# Side-chain changes in a minibinder against a clostridial aldolase

The target is a fructose/tagatose bisphosphate aldolase from Clostridia.

Target sequence: MLVSLQEMLQEAEKKNFAIASINTPNQISLRAVIQAAEDTNMPVTINHAQTEEDVVPIEIAVPLMLEYAGKSTAPISVHVDHGYDFDHCMKAVRLGCTSIMHDNSRFSLWENIERTRRFVDIVHPLGIGVEAELGAMPNNMPSEVHGQEASDLSDLSVYFTNPDEAEIFCREAGCDVLTVSFGTVHGMYAGEPNLDIELVKKIRAKAGNVALGMHGGSGTPFNQIQSAIDAGIRKINYFTAIDTAPAPYLAKTISEATNPVNFCHLANQAMEIIYEKTVEILTVFKNEKKF

Starting binder sequence: DDDDDDDSTAHYYIFRLFIRLIESDDDDEDDVTFARLRQIYRNGRFSKEQLSQKANIVLLIYPDDDPKYQHARRKLEEFLEWLEEQ

This is the structural model for those sequences.
């Protein structure tokens, strides 16, 4: 079912869980993620990122994502991840995306607010949800050629969201989700991350009705993910660990084969691994307490 | 504030009806879509102002100098005129 991000966020707040936000840049990933959402009874966003244009054009991806989401029994939002360009985001609107991250985090506080408010004023009357970002997300996977350069990781606190700025942002920008930085990185951690959970609580206390988001969930220990959910995180981007999970198994299949290996067979194996990993993540994000 | 925090999905559905109008070149499908939009107004769930705003946003996000959309834009303007008469 196509469901608005706003409706999903209300349910997440009420039941103290996080919505998984997962890139689905191909039919195999898309089908696996949707089946996992159905089998766990969890809402998800399925994402197309602007930086994925060289992998799959949005004009190809979104119609397919809408078809699968519309037929699913799970609540699904078709979401643009990191839409930097206003014109790209407007294309996503015309294609029928149900939510959009219009990412203006590279600008100053007030320019980020003004650009976000302009976009919100256009798309909220259409029922389209808006994600914004305040703070910076350092990158520890520089091999993503069309993503970001490697970041300086010597002091992550330089990237952290300022709670007083977040208060202003949540009051003025009109977004539905504000993604904040509190110690997460893109890619894998060199050791155990040390997330500032108390910072999340401070920001939540100042955010009013705006939900908090988290990027860089991959590589975060599950107990820290659940601590972030308990502190108020309601939407978590989780992709790298899902997208890298098939490779070791496919390599083993290829190395042990005595006959030619068909691409469709590898694709089906990848789909099963993506499904299993997604079920695991959605179970964690459900955040059920057993006490 | 007091009535519609969980109506965003319904607003999205109405937006998709307007998109269907502007991208369609099938007169019979358009007549069905117009009947649905008129019924939505008559049901009173959405105000004249809300429906007008959505229609005007759709007209703004599609090029007005593209011949592909001129027939569909005229149909949408006819809906706006009908709505104004209500």
């Amino acid at each position: 079912m196509l469901v608005s991000l706003q409706e999903m966020l209300q349910e997440a707040e009420k039941k103290n869980f996080a919505i998984a936000s997962i890139n689905t840049p191909n039919q195999i990933s898309l089908r696996a993620v949707i089946q996992a959402a159905e089998d766990t009874n969890m809402p998800v966003t399925i994402n197309h990122a602007q930086t994925e244009e060289d992998v799959v054009p949005i004009e190809i991806a979104v119609p397919l994502m809408l078809e699968y989401a519309g037929k699913s029994t799970a609540p699904i939002s078709v979401h643009v991840d990191h839409g930097y360009d206003f014109d790209h985001c407007m294309k996503a609107v015309r294609l029928g995306c149900t939510s959009i991250m219009h990412d203006n985090s590279r600008f100053s506080l007030w320019e980020n607010i003004e650009r976000t408010r302009r976009f919100v004023d256009i798309v909220h009357p259409l029922g389209i949800g808006v994600e914004a970002e305040l703070g910076a997300m350092p990158n520890n996977m520089p091999s993503e050629v069309h993503g970001q350069e490697a970041s300086d990781l010597s002091d992550l606190s330089v990237y952290f969201t300022n709670p007083d700025e977040a208060e202003i942002f949540c009051r003025e920008a009109g977004c539905d989700v504000l993604t904040v930085s509190f110690g997460t990185v893109h890619g894998m951690y060199a050791g155990e991350p040390n997330l500032d959970i108390e910072l999340v609580k401070k920001i939540r206390a100042k955010a009013g009705n705006v939900a908090l988001g988290m990027h860089g969930g991959s590589g975060t220990p599950f107990n820290q993910i659940q601590s972030a959910i308990d502190a108020g995180i309601r939407k978590i981007n989780y992709f790298t660990a899902i997208d890298t999970a098939p490779a070791p198994y496919l390599a083993k299949t290829i190395s042990e084969a005595t006959n030619p290996v068909n691409f469709c067979h590898l694709a089906n194996q990848a789909m099963e691994i993506i499904y299993e990993k997604t079920v695991e993540i959605l179970t964690v994000f459900k955040n059920e307490k057993k006490f | 504030d007091d009535d519609d925090d969980d109506d965003s999905t319904a607003h999205y559905y109405i937006f998709r009806l307007f998109i269907r109008l502007i991208e369609s070149d099938d007169d019979d499908e358009d007549d069905v879509t117009f009947a649905r939009l008129r019924q939505i107004y008559r049901n009173g769930r959405f105000s004249k102002e809300q429906l007008s705003q959505k229609a005007n946003i759709v007209l703004l996000i599609y090029p007005d100098d593209d011949p592909k959309y001129q027939h569909a834009r005229r149909k949408l303007e006819e809906f706006l005129e009908w709505l104004e008469e209500q």

All structures and outcomes described here are computed predictions, and none has been checked by experiment.

## Trial 1. D5E/D6N

The starting design serves as the first template, the best design so far against which changes are judged. In the binder's N-terminal loop, D5 grazes target Q10, and D6 grazes target E7 and Q10. Carrying D5E/D6N, the binder is predicted to bind much as the template does.

E5 has no lasting contact and N6 only brushes Q10, which suggests that these positions are too peripheral to matter much. The template stays.

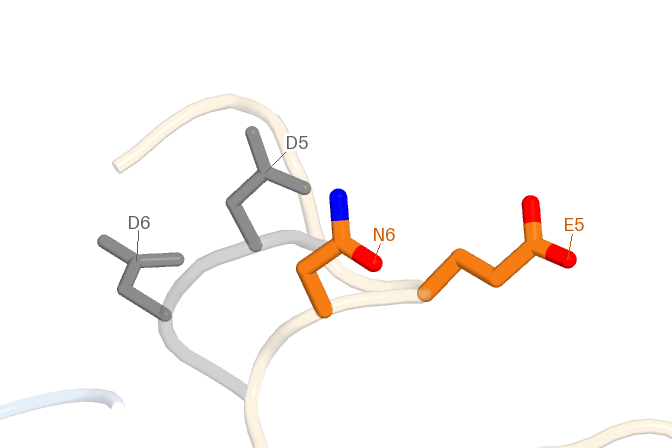
D5E/D6N with the old binder overlaid on the new pose, old side chains gray and new ones orange; target residues, blue in these close-ups, are too distant to appear. The close-ups each come from a single predicted structure, whose polar contacts are dashed; only those that persist from model to model count as bonds in the text.

## Trial 2. F15M/R16F/K54A

In helix 1, binder F15 rests against target V93, L126 and I128, and R16 against G96. In helix 3, K54 contacts target P125 and L126 and hydrogen-bonds to the P125 backbone. These changes together greatly weaken the predicted interaction.

No reliable pose emerges, and the variant is dropped. Losing both an aromatic ring on a hydrophobic patch and a hydrogen-bond donor may be responsible, but the effects cannot be separated.

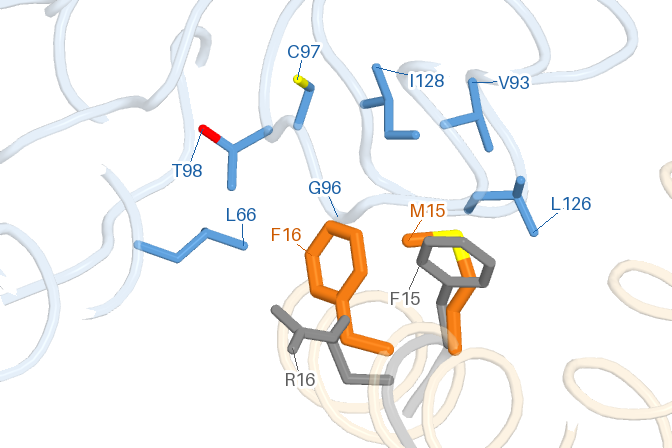
F15M and R16F with target L66, V93, G96, C97, T98, L126 and I128.

## Trial 3. Y12R/I19Y/I57L

Binder Y12 lies against target G96, T98 and G127, hydrogen-bonds to the G96 backbone, and forms a main-chain hydrogen bond with L126. I19 skims target R94, while I57 in helix 3 covers I122, P125 and L126. If Y12R/I19Y/I57L is introduced, binding is expected to weaken.

The binder docks differently: R12 forms a salt bridge with target D121, Y19 hydrogen-bonds to the I122 backbone, and L57 meets F86. These contacts apparently do not repay the loss of the original fit, so the template stands.

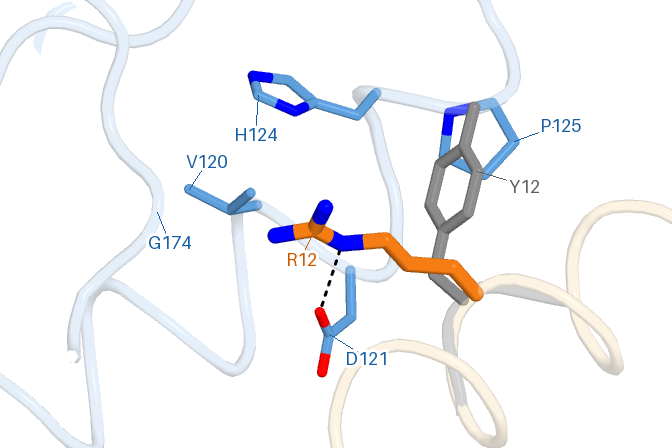
Y12R with target V120, D121, H124, P125 and G174, the old binder overlaid on the new pose.

## Trial 4. L60F/Y69F

Neither L60 in binder helix 3 nor Y69 in helix 4 touches the target consistently. Carrying L60F/Y69F, the binder is improved in predicted binding relative to the template.

F60 just reaches target I122, F69 makes no steady contact, and binder D6 gains a hydrogen bond to target Q10. These modest differences do not clearly explain the gain. Both changes enter the template.

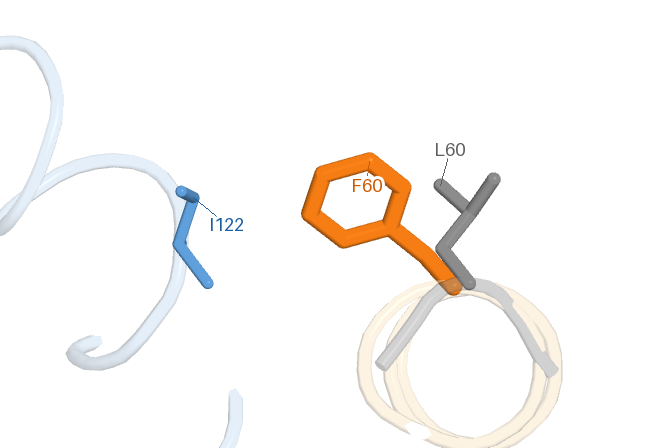
L60F with target I122.

## Trial 5. D3N/F15H

Binder D3, in the N-terminal loop, makes no regular target contact, whereas F15 covers target V93, L126 and I128. Compared with the template, the D3N/F15H binder shows a loss of predicted affinity.

N3 remains uninvolved. H15 hydrogen-bonds to the L126 backbone but loses V93, and binder R16 gains a bond to the target R94 backbone. A smaller, polar ring probably suits this hydrophobic patch less well. Neither change is kept.

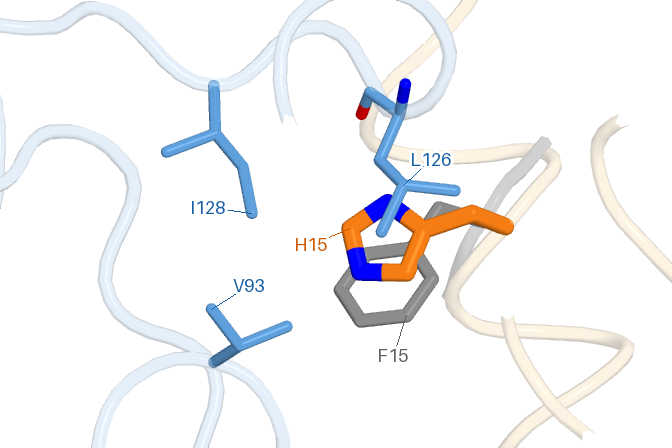
F15H with target V93, L126 and I128.

## Trial 6. Y12W/E23M/I61V

Binder Y12 sits against target G96, T98 and G127. E23 in helix 1 grazes target R94, which I61 in helix 3 both touches and hydrogen-bonds through its backbone. With Y12W/E23M/I61V, the binder is probably far weaker than the template.

The model finds no convincing pose, and the changes are discarded. Tryptophan is bulkier than tyrosine and lacks its hydroxyl, so it may fit poorly here, although the other changes could contribute.

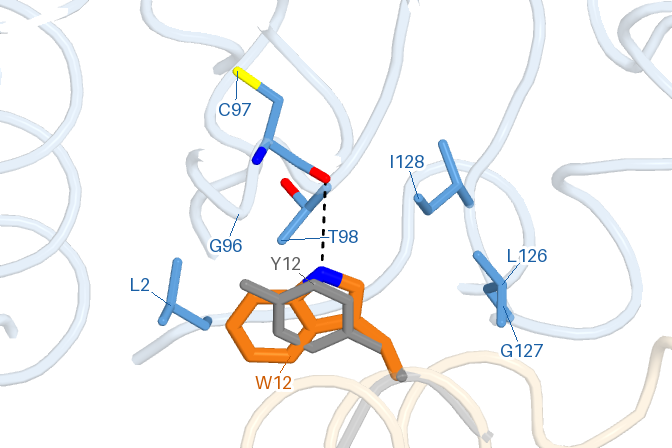
Y12W with target L2, G96, C97, T98, L126, G127 and I128.

## Trial 7. S8P/T9Q/I61A

Early in binder helix 1, S8 hydrogen-bonds to target Q6 and touches G127, while T9 hydrogen-bonds to S4 and E7. I61 lies against target R94. S8P/T9Q/I61A leaves the predicted interaction essentially as it was.

P8 keeps the packing without the hydrogen bond, Q9 bonds to the target L2 backbone, and A61 still touches R94. Binder F60 gains target F86 and M90, while Y12 loses G127. Gains and losses may cancel, and the template is retained.

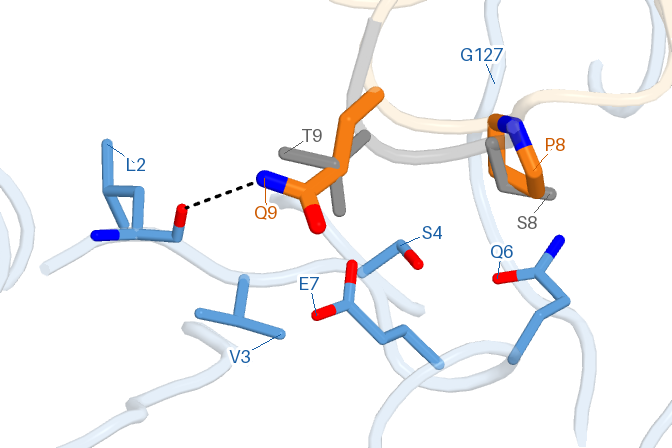
T9Q and S8P with target L2, V3, S4, Q6, E7 and G127.

## Trial 8. S8W/F60I/I61L

Binder S8 contacts target Q6 and G127, F60 brushes I122, and I61 meets R94. If S8W/F60I/I61L is introduced, binding is expected to stay about the same.

W8 extends to target H124 and L61 to V93, but I60 has no stable contact and binder T9 loses its bonds to target S4. Position 8 seems to have room for a large ring, though the added packing brings no net benefit. Nothing is carried forward.

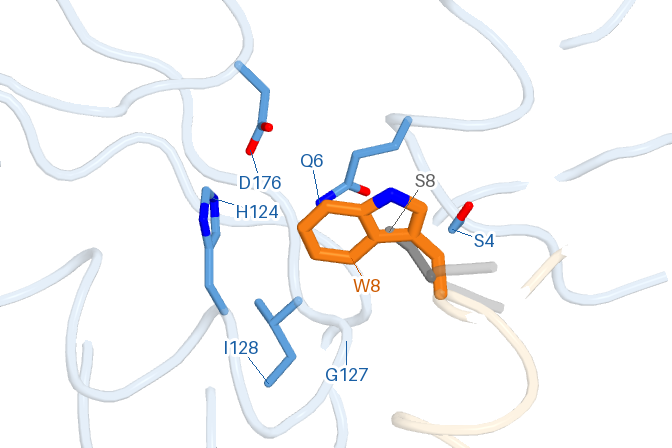
S8W with target S4, Q6, H124, G127, I128 and D176.

## Trial 9. I61A

Here the only change is at binder I61, which leans on target R94 and hydrogen-bonds to it through the backbone. Carrying I61A, the binder is severely impaired in modelled binding.

No dependable pose is found, and I61 stays. Lost hydrophobic packing is a tempting explanation, but the same alanine is tolerated in trial 7, so its effect appears to depend on the surrounding sequence.

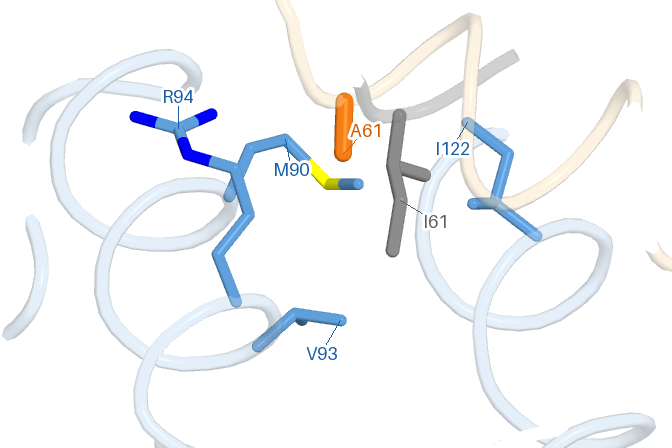
I61A with target M90, V93, R94 and I122.

## Trial 10. F15Y/R16K

Binder F15 occupies the target's V93, L126 and I128 patch, and R16 lightly touches L66, L95 and G96. Against the template, the F15Y/R16K binder shows a drop in computed affinity.

The pose shifts, placing Y15 against target D121 and I122, and K16 against P125. The original patch may disfavor an added hydroxyl, although R16K could also drive the shift. The pair is set aside.

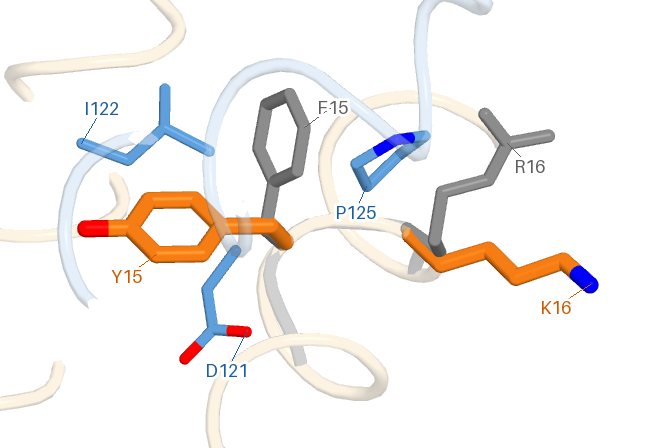
F15Y/R16K with target D121, I122 and P125, the old binder overlaid on the new pose.

## Trial 11. Y13R

Y13, in binder helix 1, hydrogen-bonds to the backbone of target L2. Carrying Y13R, the binder is predicted to be about as strong as the template.

R13 merely grazes L2, which suggests that the lost hydrogen bond contributes little. The template keeps its tyrosine.

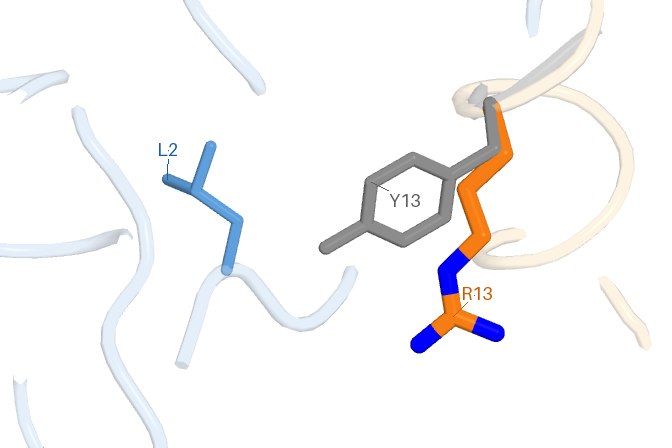
Y13R with target L2.

## Trial 12. I57M

Binder I57 sits against the hydrophobic surface of target I122, P125 and L126. I57M weakens the predicted interaction.

M57 reaches the same residues, but binder K54 no longer packs against P125, and the hydrogen bonds from S8 and D6 to target Q6 and Q10 disappear. The stiffer, β-branched isoleucine may seat the helix better, consistent with the leucine variant in trial 3. I57 is retained.

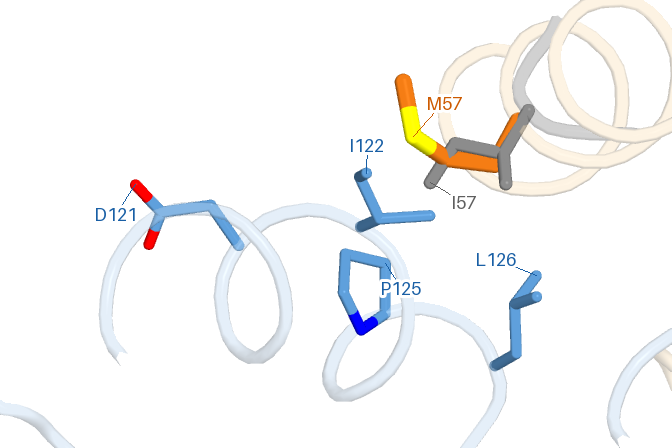
I57M with target D121, I122, P125 and L126.

## Trial 13. D7L/S8V/Y12K

Binder D7, just before helix 1, lies near the like charge of target E7. S8 hydrogen-bonds to target Q6, and Y12 to the backbones of G96 and L126. If D7L/S8V/Y12K is introduced, predicted binding weakens sharply.

The complex cannot be modelled with confidence, so the template remains. Since variants with proline or tryptophan at position 8 hold up, Y12K is a likelier cause than S8V: lysine supplies neither the ring nor the hydroxyl. D7L cannot be excluded.

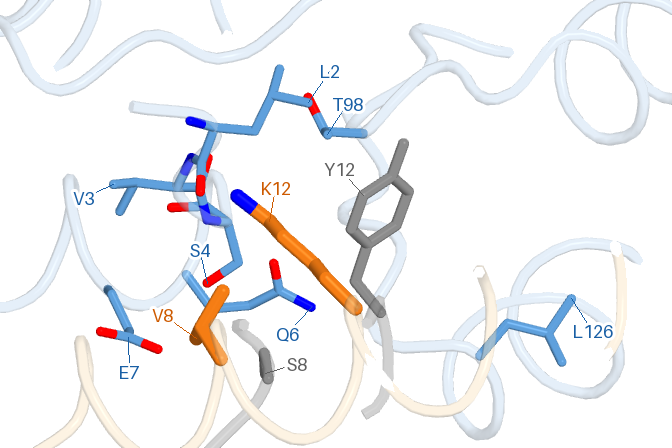
Y12K and S8V with target L2, V3, S4, Q6, E7, T98 and L126, the variant overlaid on the earlier pose.

## Trial 14. F15H/Y62F

Binder F15 contacts target V93, L126 and I128, and Y62, in the loop after helix 3, lies against R94. Carrying F15H/Y62F, the binder is impaired in predicted binding relative to the template.

F62 preserves the R94 contact. H15 hydrogen-bonds to the V93 backbone but packs only against L126. As in trial 5, histidine appears to trade hydrophobic coverage for a less valuable polar bond. The variant is not adopted.

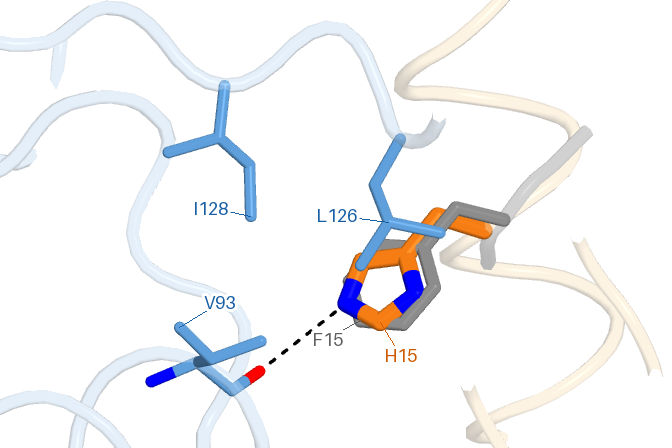
F15H with target V93, L126 and I128.

## Trial 15. H11S/I61A/Y62F

H11, in binder helix 1, skims target P125, L126 and G127, while I61 and Y62 both rest against R94. In comparison with the template, the H11S/I61A/Y62F binder shows a gain in predicted affinity.

S11 makes the same light contacts, A61 keeps only the backbone bond to R94, and F62 stays against that arginine. Binder Y12 gains target L2 and C97, and F15 takes over its packing against G96. Smaller side chains may let the helices settle differently, but I61A alone is strongly unfavorable, so the credit belongs to the combination. All three changes join the template.

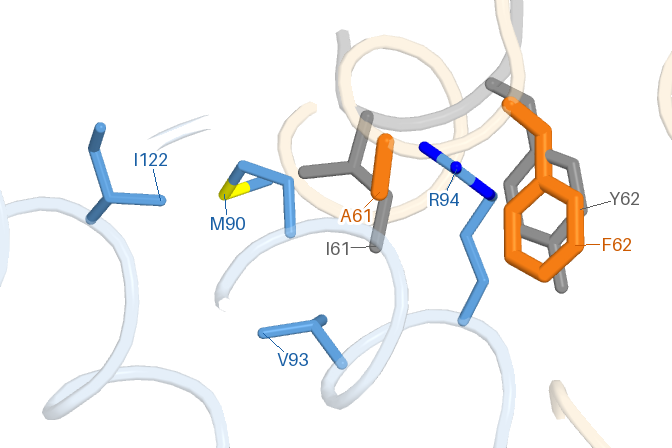
I61A and Y62F with target M90, V93, R94 and I122.

## Trial 16. T9Q

Binder T9 hydrogen-bonds to target S4 and E7. Carrying T9Q, the binder is predicted to be stronger than the template.

Q9 hydrogen-bonds to the backbones of target L2 and S4 and lies against V3. Its longer side chain probably brings an amide within reach of this loop's main chain. A similar L2 bond forms in trial 7, where the accompanying changes may mask a benefit. T9Q is kept.

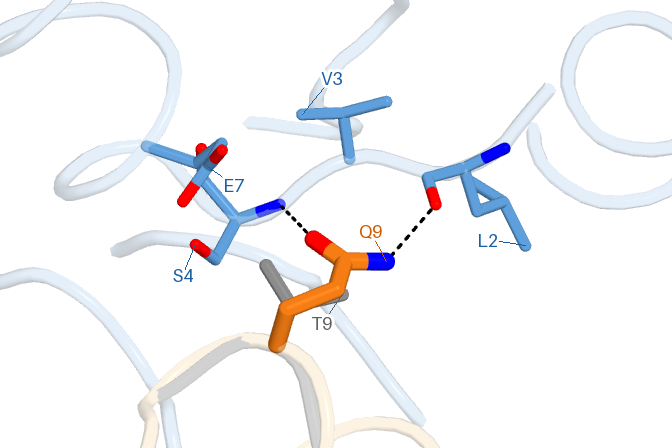
T9Q with target L2, V3, S4 and E7.

## The final design and what the target favors

The best design combines T9Q/H11S/L60F/I61A/Y62F/Y69F. Its interface is modelled with confidence, and it is predicted to bind far better than the starting design.

Final binder sequence: DDDDDDDSQASYYIFRLFIRLIESDDDDEDDVTFARLRQIYRNGRFSKEQLSQKANIVLFAFPDDDPKFQHARRKLEEFLEWLEEQ

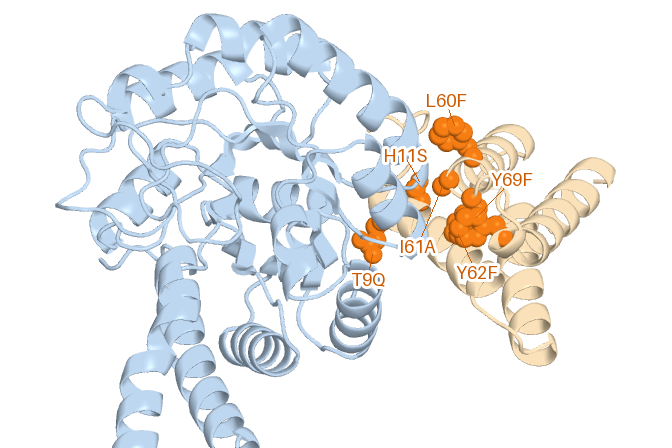
The final complex, with the target pale blue, the binder pale orange and side chains that differ from the start as orange spheres.

The predictions favor an interface built on binder Y12, F15 and I57. Position 12 suits tyrosine, whose ring and hydroxyl engage the target's G96–T98 loop. Position 15 suits a nonpolar aromatic ring over target V93, L126 and I128, and position 57 suits isoleucine against I122, P125 and L126. Every variant replacing one of these is predicted to bind less well, although only I57M is tested alone.

Around this core, the models favor glutamine at binder position 9, for the backbone of the target's N-terminal loop. In the final model, binder K54 bonds to the target P125 backbone, F60 meets M90, and F62 and F69 lie against R94, though their individual contributions are unresolved. Positions 5, 6, 8 and 13 appear more permissive.

The predictions argue against a charged or bulkier residue at position 12, a polar ring at 15, methionine at 57, and alanine at 61 without supporting changes. For this target, a new hydrogen bond or salt bridge appears to be poor compensation for disturbing the hydrophobic core of the interface.